The target is a Tse2 ADP-ribosyltransferase toxin domain-containing protein from leotiomyceta.

Target sequence: MALTNRFLKSFIKVPDEIFRVNFGLVVRLREHLDPSRPPPGPFDLLTEAGKAKPRALDPATYLFPNGASMRPNSRTLQNLVRRVKGDVYIYSVPAGTEIPEHLILVHEFRDHFSLQARREMTVEELNTQITDFLTTKGHCFAREQWLQEYPHATYFWK

Starting minibinder: MSKEDLKLVEKVFKIVFEEYQKNGMSYEAQYELFYKKQKENGSKLNDDEIEEEFEFQLGLVWL

Backbone model:
């Protein structure tokens, strides 16, 4: 095997319509602070001194998770929207949408994508950048509205 | 999927996720361990359903 990359591909334009299931309207990524200890629970990125790191710029040493999870309209996304509990909204972003200069979209595995920092920034800055992107370039659906517009998976992989 | 099947999915996923947190694991290794433990504990899910439930549980962690 000649491949050394730890993710499949990165993008500066959205390759397929892509979605984020978000609790509430604001992106609030969960940090893990200390790589020498197991995280206390699920997390979205490992920070260093409070900073998100542009790990996708070094594919051979990339470590997931490192950003805001996104998915195309896959079976997993359908299941998540139907089954996840709480106050969720679904942001859609059309295929072809330009990714802001300070962000990058990473295809990590299967149907899992991640919108990440392309430069070092605080998690607060990253949350703001991603929330601004989703709200200005995307469209926000309530759960039931989304299911009406997207009643079946259309993205298949393997 | 029965309530018993769902409880087994959640129980086994917790074991796999804890192993991932302790030792690191590739996606494939996590799925293989999940599948093995589902079968060992008498899961009634077929192979496609096991994979689908693994994907769902993983999605709950990294929405």
């Amino acid at each position: 095997m000649a491949l050394t990359n730890r993710f499949l591909k990165s993008f500066i334009k959205v390759p397929d319509e892509i979605f984020r299931v978000n609790f509430g309207l604001v992106v609030r990524l969960r940090e893990h602070l200390d790589p020498s200890r197991p995280p206390p629970g699920p997390f979205d990125l490992l920070t260093e001194a409070g900073k998100a790191k542009p790990r996708a710029l070094d594919p051979a040493t990339y470590l997931f998770p490192n950003g805001a999870s996104m998915r195309p309209n896959s079976r997993t996304l359908q299941n998540l929207v139907r089954r996840v509990k709480g106050d969720v909204y679904i942001y859609s972003v059309p295929a072809g949408t330009e990714i802001p200069e300070h962000l990058i979209l990473v295809h990590e595995f299967r149907d899992h994508f991640s919108l990440q920092a392309r430069r070092e920034m605080t998690v607060e800055e990253l949350n703001t950048q991603i929330t601004d992107f989703l709200t200005t370039k995307g469209h926000c659906f309530a759960r039931e509205q989304w299911l009406q517009e997207y009643p079946h998976a259309t993205y298949f992989w393997k | 999927m029965s309530k018993e099947d769902l409880k087994l999915v959640e129980k086994v996923f917790k074991i796999v996720f804890e192993e991932y947190q302790k030792n690191g694991m590739s996606y494939e290794a996590q799925y293989e361990l999940f599948y093995k433990k589902q079968k060992e504990n008498g899961s009634k899910l077929n192979d496609d359903e096991i994979e689908e439930e693994f994907e769902f549980q993983l999605g709950l962690v990294w929405l």

All structures and outcomes here come from computing and comparing predicted complexes, not from measurement.

## Design 1: G59N

Q: The binder's G59, in helix 3, only grazes the target's R71 and L80. Could you assess whether G59N makes a better or a worse binder?

A: A worse one, by prediction. N59 hydrogen-bonds to R71 and rests against target T76 and L80, but binder E55 loses target T76, and binder L58 loses target F109. Making room for a side chain here may disturb the neighbours.

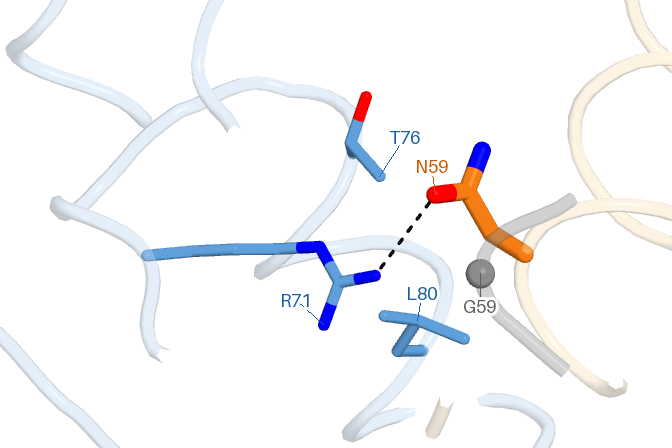
G59N beside target R71, T76 and L80, with the old residue in gray, the new one in orange and the target's residues in blue. Each close-up shows one of several predicted models, with close polar atoms joined by dashes; a bond that most other predictions lack is treated as absent in the text.

## Design 2: E53R/F56P

Q: In binder helix 3, E53 forms a salt bridge with target R83, while F56 lies against target N79, L80 and R83. Would E53R/F56P be a stronger or a weaker candidate?

A: Far weaker, the prediction suggests, and the binder cannot be placed reliably. Arginine could repel R83 and proline could disrupt the helix, but their effects are not separated.

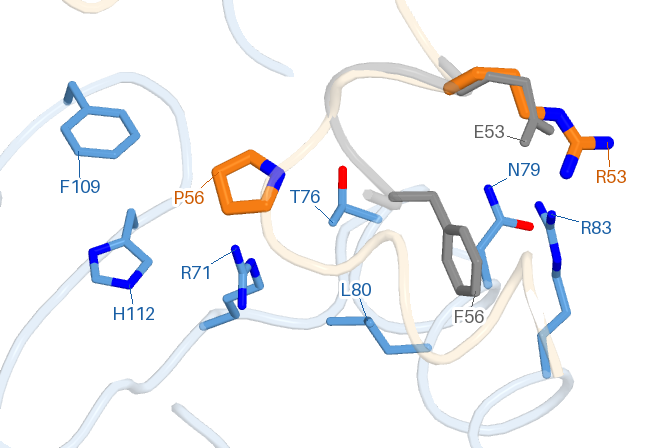
E53R/F56P laid onto the earlier pose, with target residues including N79, L80 and R83.

## Design 3: G59E

Q: Is binding preserved, improved or reduced when G59E replaces the binder glycine that skims target R71 and L80?

A: Reduced, as modelled. Glutamate might in principle pair with R71, but no dependable pose emerges. As with asparagine, space may be the problem.

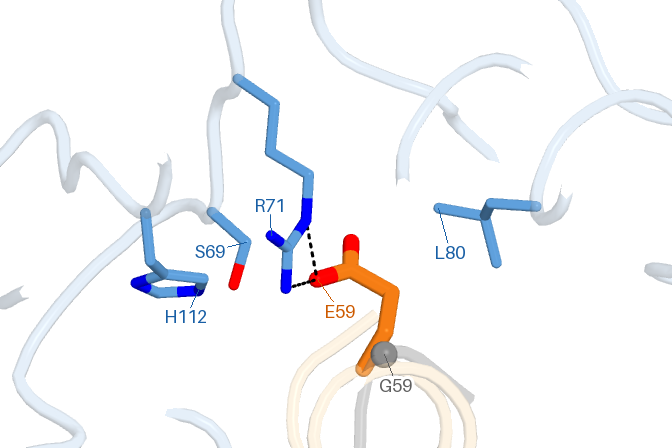
G59E with target S69, R71, L80 and H112.

## Design 4: F17W/G59E

Q: Binder F17, in helix 1, brushes target P42, much as binder G59 brushes target R71 and L80. Does F17W/G59E outperform the incumbent, which is still the starting design?

A: No, it is predicted to underperform, and its placement is uncertain. The larger ring at position 17 does not rescue G59E, and its effect alone is unknown.

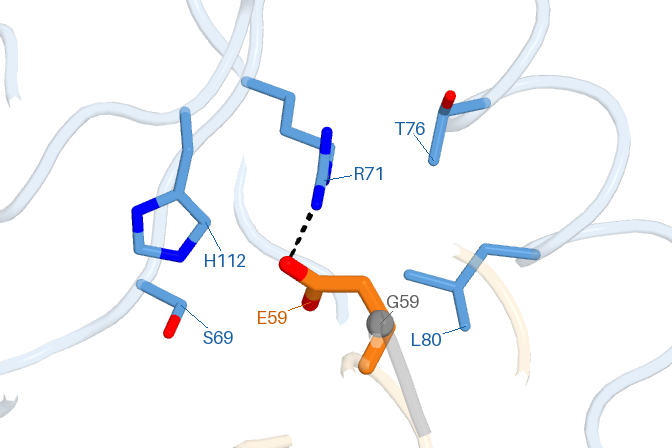
The G59E substitution of this pair, with target S69, R71, T76, L80 and H112.

## Design 5: E55D

Q: Binder E55, in helix 3, touches target T76 and forms a salt bridge with target R110, but lies near the target's negatively charged D111. Would you kindly say whether the E55D variant binds more tightly or more loosely than the incumbent?

A: Far more tightly, by prediction, so E55D is carried forward. D55 keeps the R110 bridge while withdrawing from D111 and T76. Being one carbon shorter, aspartate probably retains the attraction with less repulsion. Elsewhere, binder F17 settles onto target P42 and binder L63 onto target L80, although binder Q21 loses its hydrogen bond to the backbone of target P39.

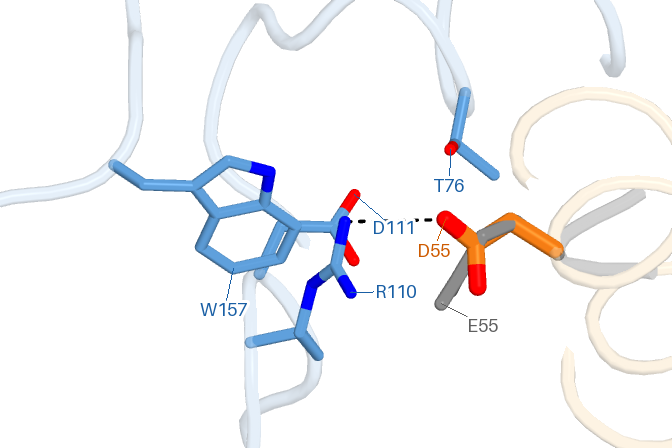
E55D with target T76, R110, D111 and W157.

## Design 6: Y20T

Q: Binder Y20, in helix 1, makes only glancing contact with target F64 and P65. What does Y20T do to the interaction?

A: It loosens the predicted interaction relative to the new incumbent. T20 has no lasting contact, binder F17 leaves target P42, and binder Q21 loses a hydrogen bond to the backbone of target G41. The backbone of binder W62 also switches from target R71 to S69. The tyrosine may help position these other residues.

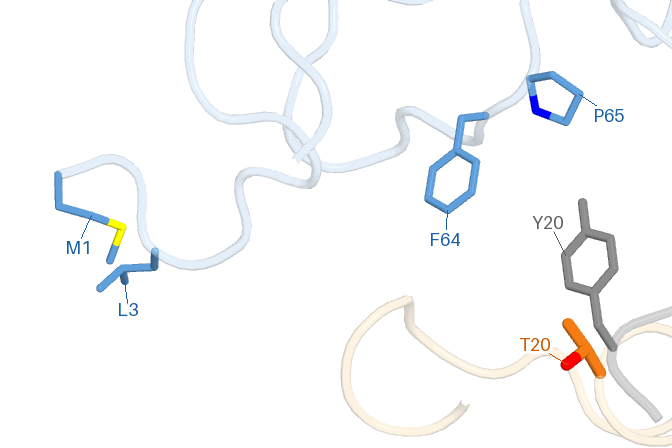
Y20T with target M1, L3, F64 and P65.

## Design 7: N23D

Q: Binder N23, in helix 1, has no regular partner on the target. Could I ask you to judge whether N23D gives a better or a worse binder?

A: A worse binder, as computed. D23 finds no partner either, and binder Y20 gains contact with target F64. These contacts do not explain the decline.

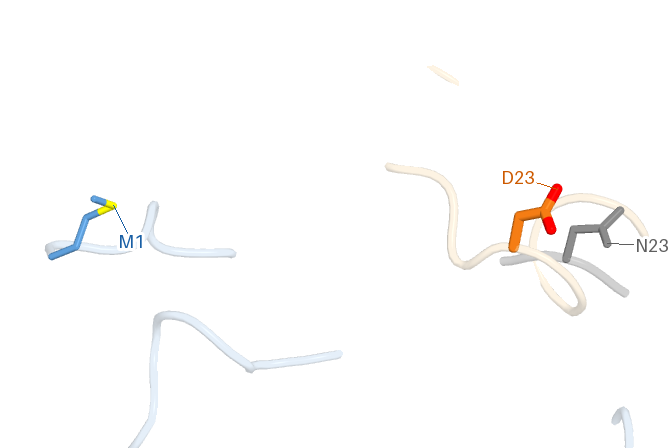
N23D with target M1.

## Design 8: F56E

Q: The ring of binder F56 covers target N79, L80 and R83. Would F56E make a stronger or a weaker candidate for binding?

A: Much weaker, it seems from the prediction. E56 forms a salt bridge with target R75 and both touches and hydrogen-bonds to N79, but leaves L80 and R83. The pose shifts, and the lost hydrogen bonds include binder Y27 to target R110 and binder E52 to N79. New polar contacts apparently cannot replace a broad hydrophobic surface against this target helix.

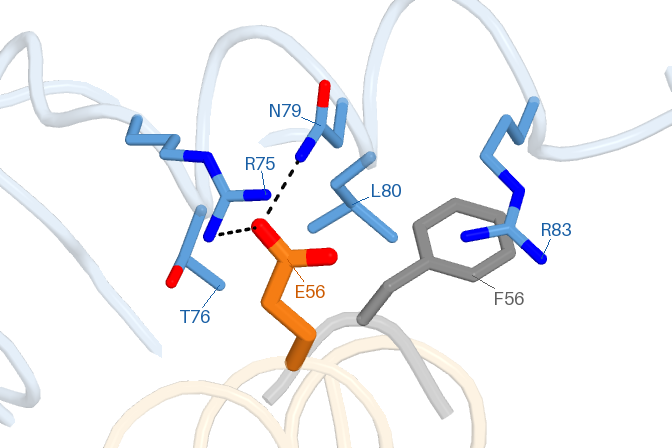
F56E with target R75, T76, N79, L80 and R83.

## Design 9: F56L/L58K

Q: In binder helix 3, F56 meets target N79, L80 and R83, and L58 leans on target F109. Is binding preserved, improved or reduced following F56L/L58K?

A: Greatly reduced, by prediction. L56 keeps N79 and L80 but misses R83, while K58 holds no stable contact. Binder E53 loses its R83 bridge, and binder Q21 loses target P39 and G41. Leucine may be too small at 56, and lysine is a poor match for the nonpolar F109; either or both could be responsible.

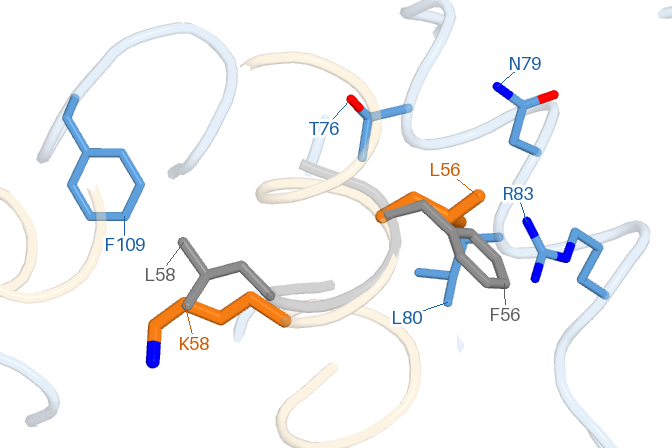
F56L/L58K with target T76, N79, L80, R83 and F109.

## Design 10: L63R

Q: L63 ends the binder's tail, nestling against target V21, F23 and L80 while its backbone hydrogen-bonds to target R71. Does L63R outperform the incumbent?

A: No, it is expected to underperform by a wide margin. The binder adopts a different pose, in which R63 merely grazes target K85. A positive charge is probably unwelcome in a hydrophobic patch next to R71.

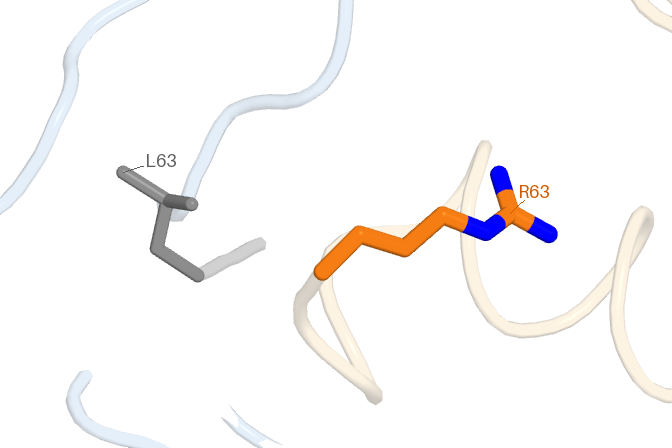
L63R, with the old binder laid onto the variant's pose.

## Design 11: D55H

Q: Binder D55 holds the salt bridge to target R110. Would you please tell me whether the D55H variant binds more tightly or more loosely than the incumbent?

A: More loosely, as modelled. H55 lies against target T76 and R110 and hydrogen-bonds to the latter, but the salt bridge is gone, and binder W62 loses target H112. A mostly neutral histidine seems to serve R110 less well than a short acid does.

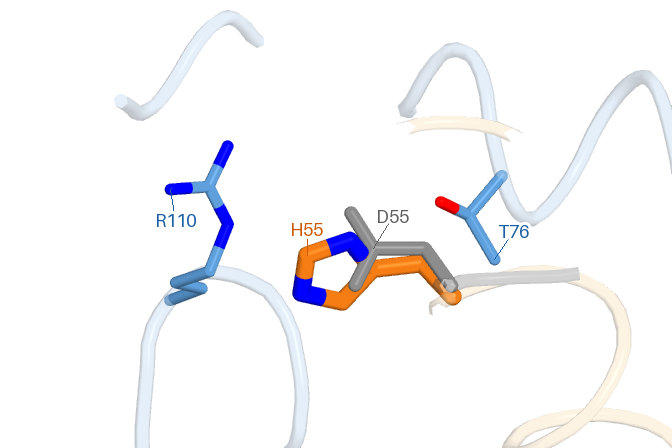
D55H with target T76 and R110.

## Design 12: E53D

Q: Binder E53 pairs its charge with target R83. Can you say what E53D does to the interaction?

A: It loosens it, according to the prediction. D53 has no consistent contact, and binder L60 comes away from target V84. The same shortening that helps at position 55 probably leaves this acid unable to reach its arginine.

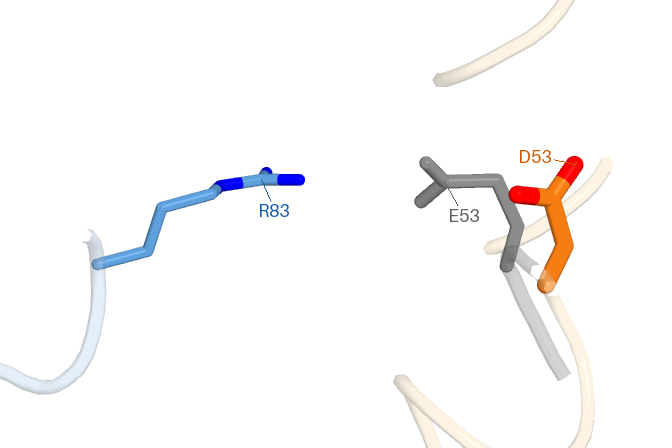
E53D with target R83.

## Design 13: E53Y

Q: E53Y puts an aromatic ring in place of that same binder glutamate, the partner of target R83. Could you assess whether the result is a better or a worse binder?

A: A far worse binder is predicted. Tyrosine can stack against arginine, but Y53 makes no persistent contact, and binder L60 again loses target V84. Together with E53D, this suggests that the position needs both negative charge and reach.

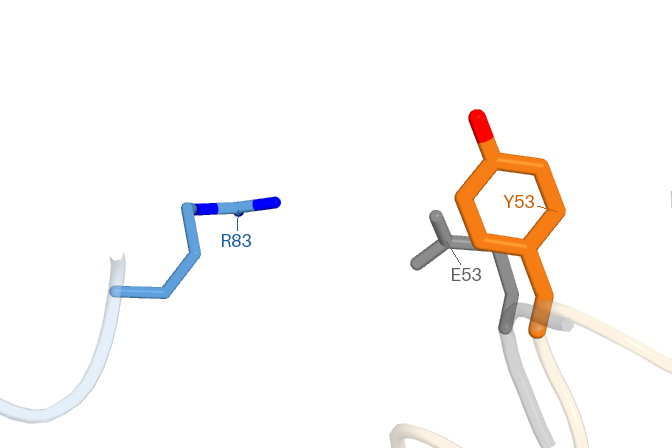
E53Y with target R83.

## Design 14: E52Y

Q: Binder E52, in helix 3, makes a salt bridge with target R75 and a hydrogen bond to target N79. Would E52Y be a stronger or a weaker candidate?

A: Much weaker, as computed. Y52 rests on R75 and still hydrogen-bonds to N79, but the charge pairing disappears, which is likely the main cost. Binder Q21, Y27 and L60 also lose, respectively, hydrogen bonds to target G41 and R110 and contact with target V84.

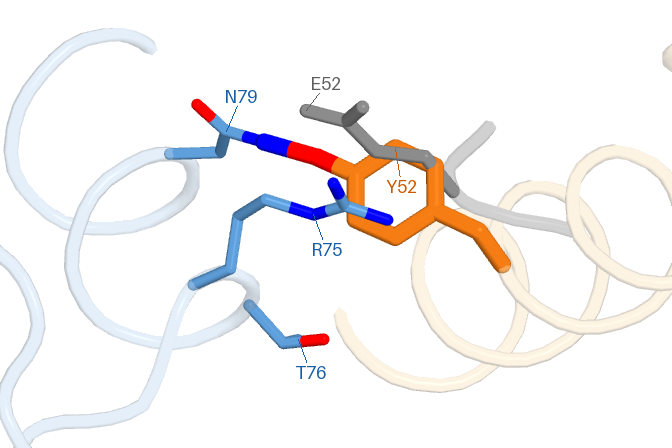
E52Y with target R75, T76 and N79.

## Design 15: K36R/F56Y

Q: Binder K36, in helix 2, has no settled contact with the target, whereas binder F56 sits on target N79, L80 and R83. Is binding preserved, improved or reduced following K36R/F56Y?

A: Improved, by prediction, and both substitutions join E55D in the incumbent. R36 still has no target partner, and Y56 keeps the same three. Tyrosine preserves the aromatic surface that the other replacements at 56 remove, which may be why it fits. The contacts do not explain the gain, however, and neither substitution can take sole credit.

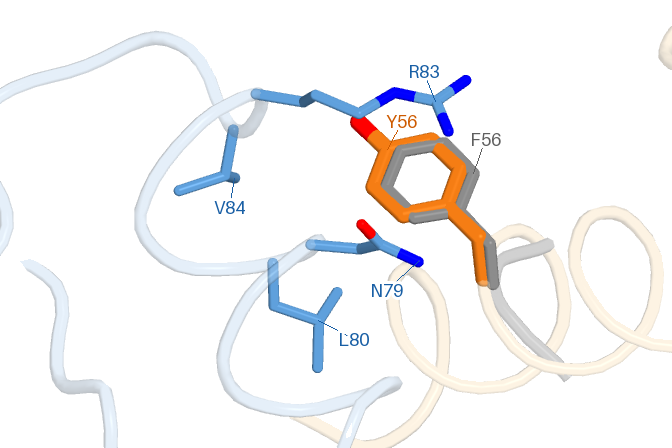
F56Y with target N79, L80, R83 and V84.

## Design 16: K11R/W62Q

Q: Binder K11, in helix 1, makes no sustained target contact. W62, in the binder's tail, lies against target F64, P65 and H112, hydrogen-bonds to the backbone of target F43, and bonds through its own backbone to target R71. Does K11R/W62Q outperform the new incumbent?

A: No, its predicted binding falls far short. The pose changes, Q62 touches only target F23, and R11 remains unengaged. Losing the tryptophan is the likelier cause, though this pair alone cannot establish that.

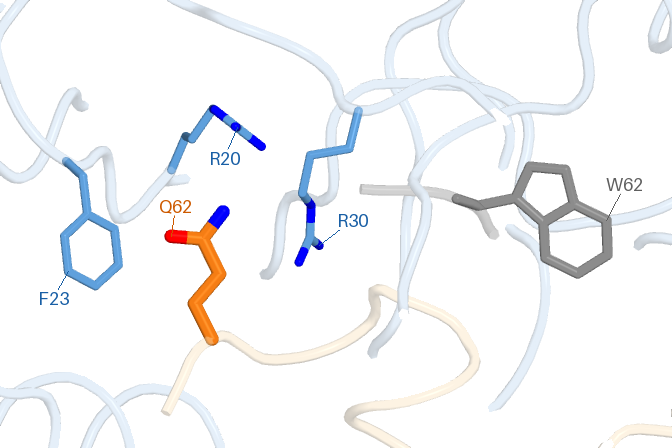
W62Q with target R20, F23 and R30, the old binder laid onto the variant's pose.

## Design 17: W62Q

Q: W62Q alone replaces the binder tryptophan that engages target F43, F64, P65, R71 and H112. Would you be so kind as to say whether this variant binds more tightly or more loosely than the incumbent?

A: Far more loosely, the prediction says, with no trustworthy pose. W62Q is therefore damaging even without K11R. Glutamine can donate a hydrogen bond, but it lacks the large ring that probably anchors the tail.

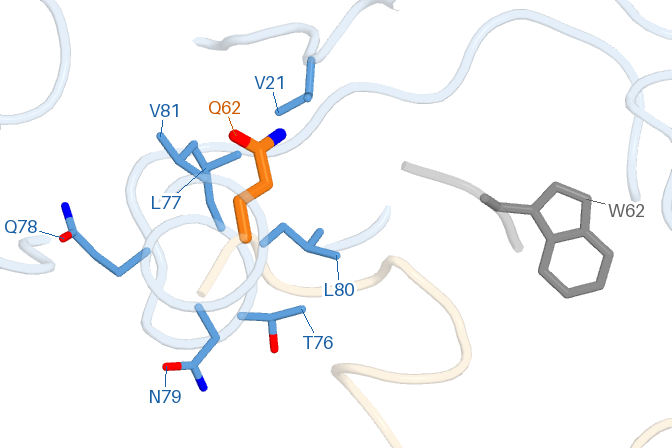
W62Q laid onto the earlier pose, with target residues including V21, T76, N79 and L80.

## What the target wants

The best design overall is design 15, which carries K36R/E55D/F56Y. It is predicted to bind far better than the starting design, and its interface is modelled with confidence.

Final sequence: MSKEDLKLVEKVFKIVFEEYQKNGMSYEAQYELFYRKQKENGSKLNDDEIEEEFDYQLGLVWL

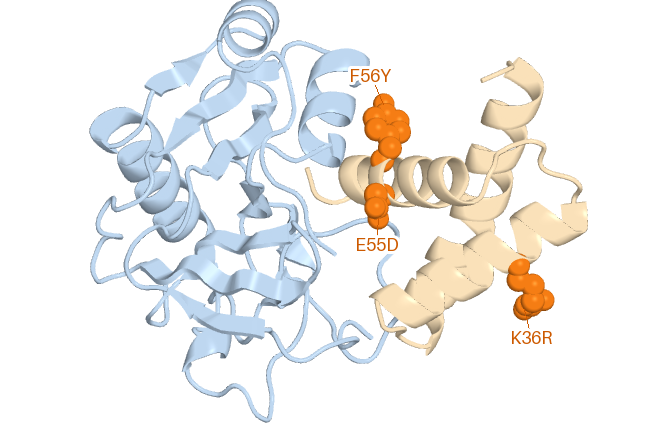
The final complex, with the target in pale blue, the binder in pale orange and the side chains of K36R/E55D/F56Y as orange spheres.

The predictions favor acids along binder helix 3 facing the target's arginines: E51 and D55 with R110, E52 with R75, and E53 with R83. Length matters as well as charge. The short aspartate does best at 55, near target D111, while the longer glutamate does best at 53.

They also favor an aromatic ring at binder position 56, over target N79, L80 and R83, and a hydrophobic tail, with W62 against target F64, P65 and H112 and L63 against target V21, F23 and L80. The tail's backbone adds hydrogen bonds to target R30 and R71. Around this core, binder Y27 and L58 cover target F109, binder L60 meets target L80 and V84, and binder F17, Q21 and V61 hold the target loop from P39 to P42.

The predictions argue against polar or charged replacements at binder positions 56, 62 and 63, against trading salt bridges for aromatic rings, and against asparagine or glutamate in place of G59. They also favor keeping binder Y20 and N23, where the substitutions tried do worse even though these residues have little direct contact with the target.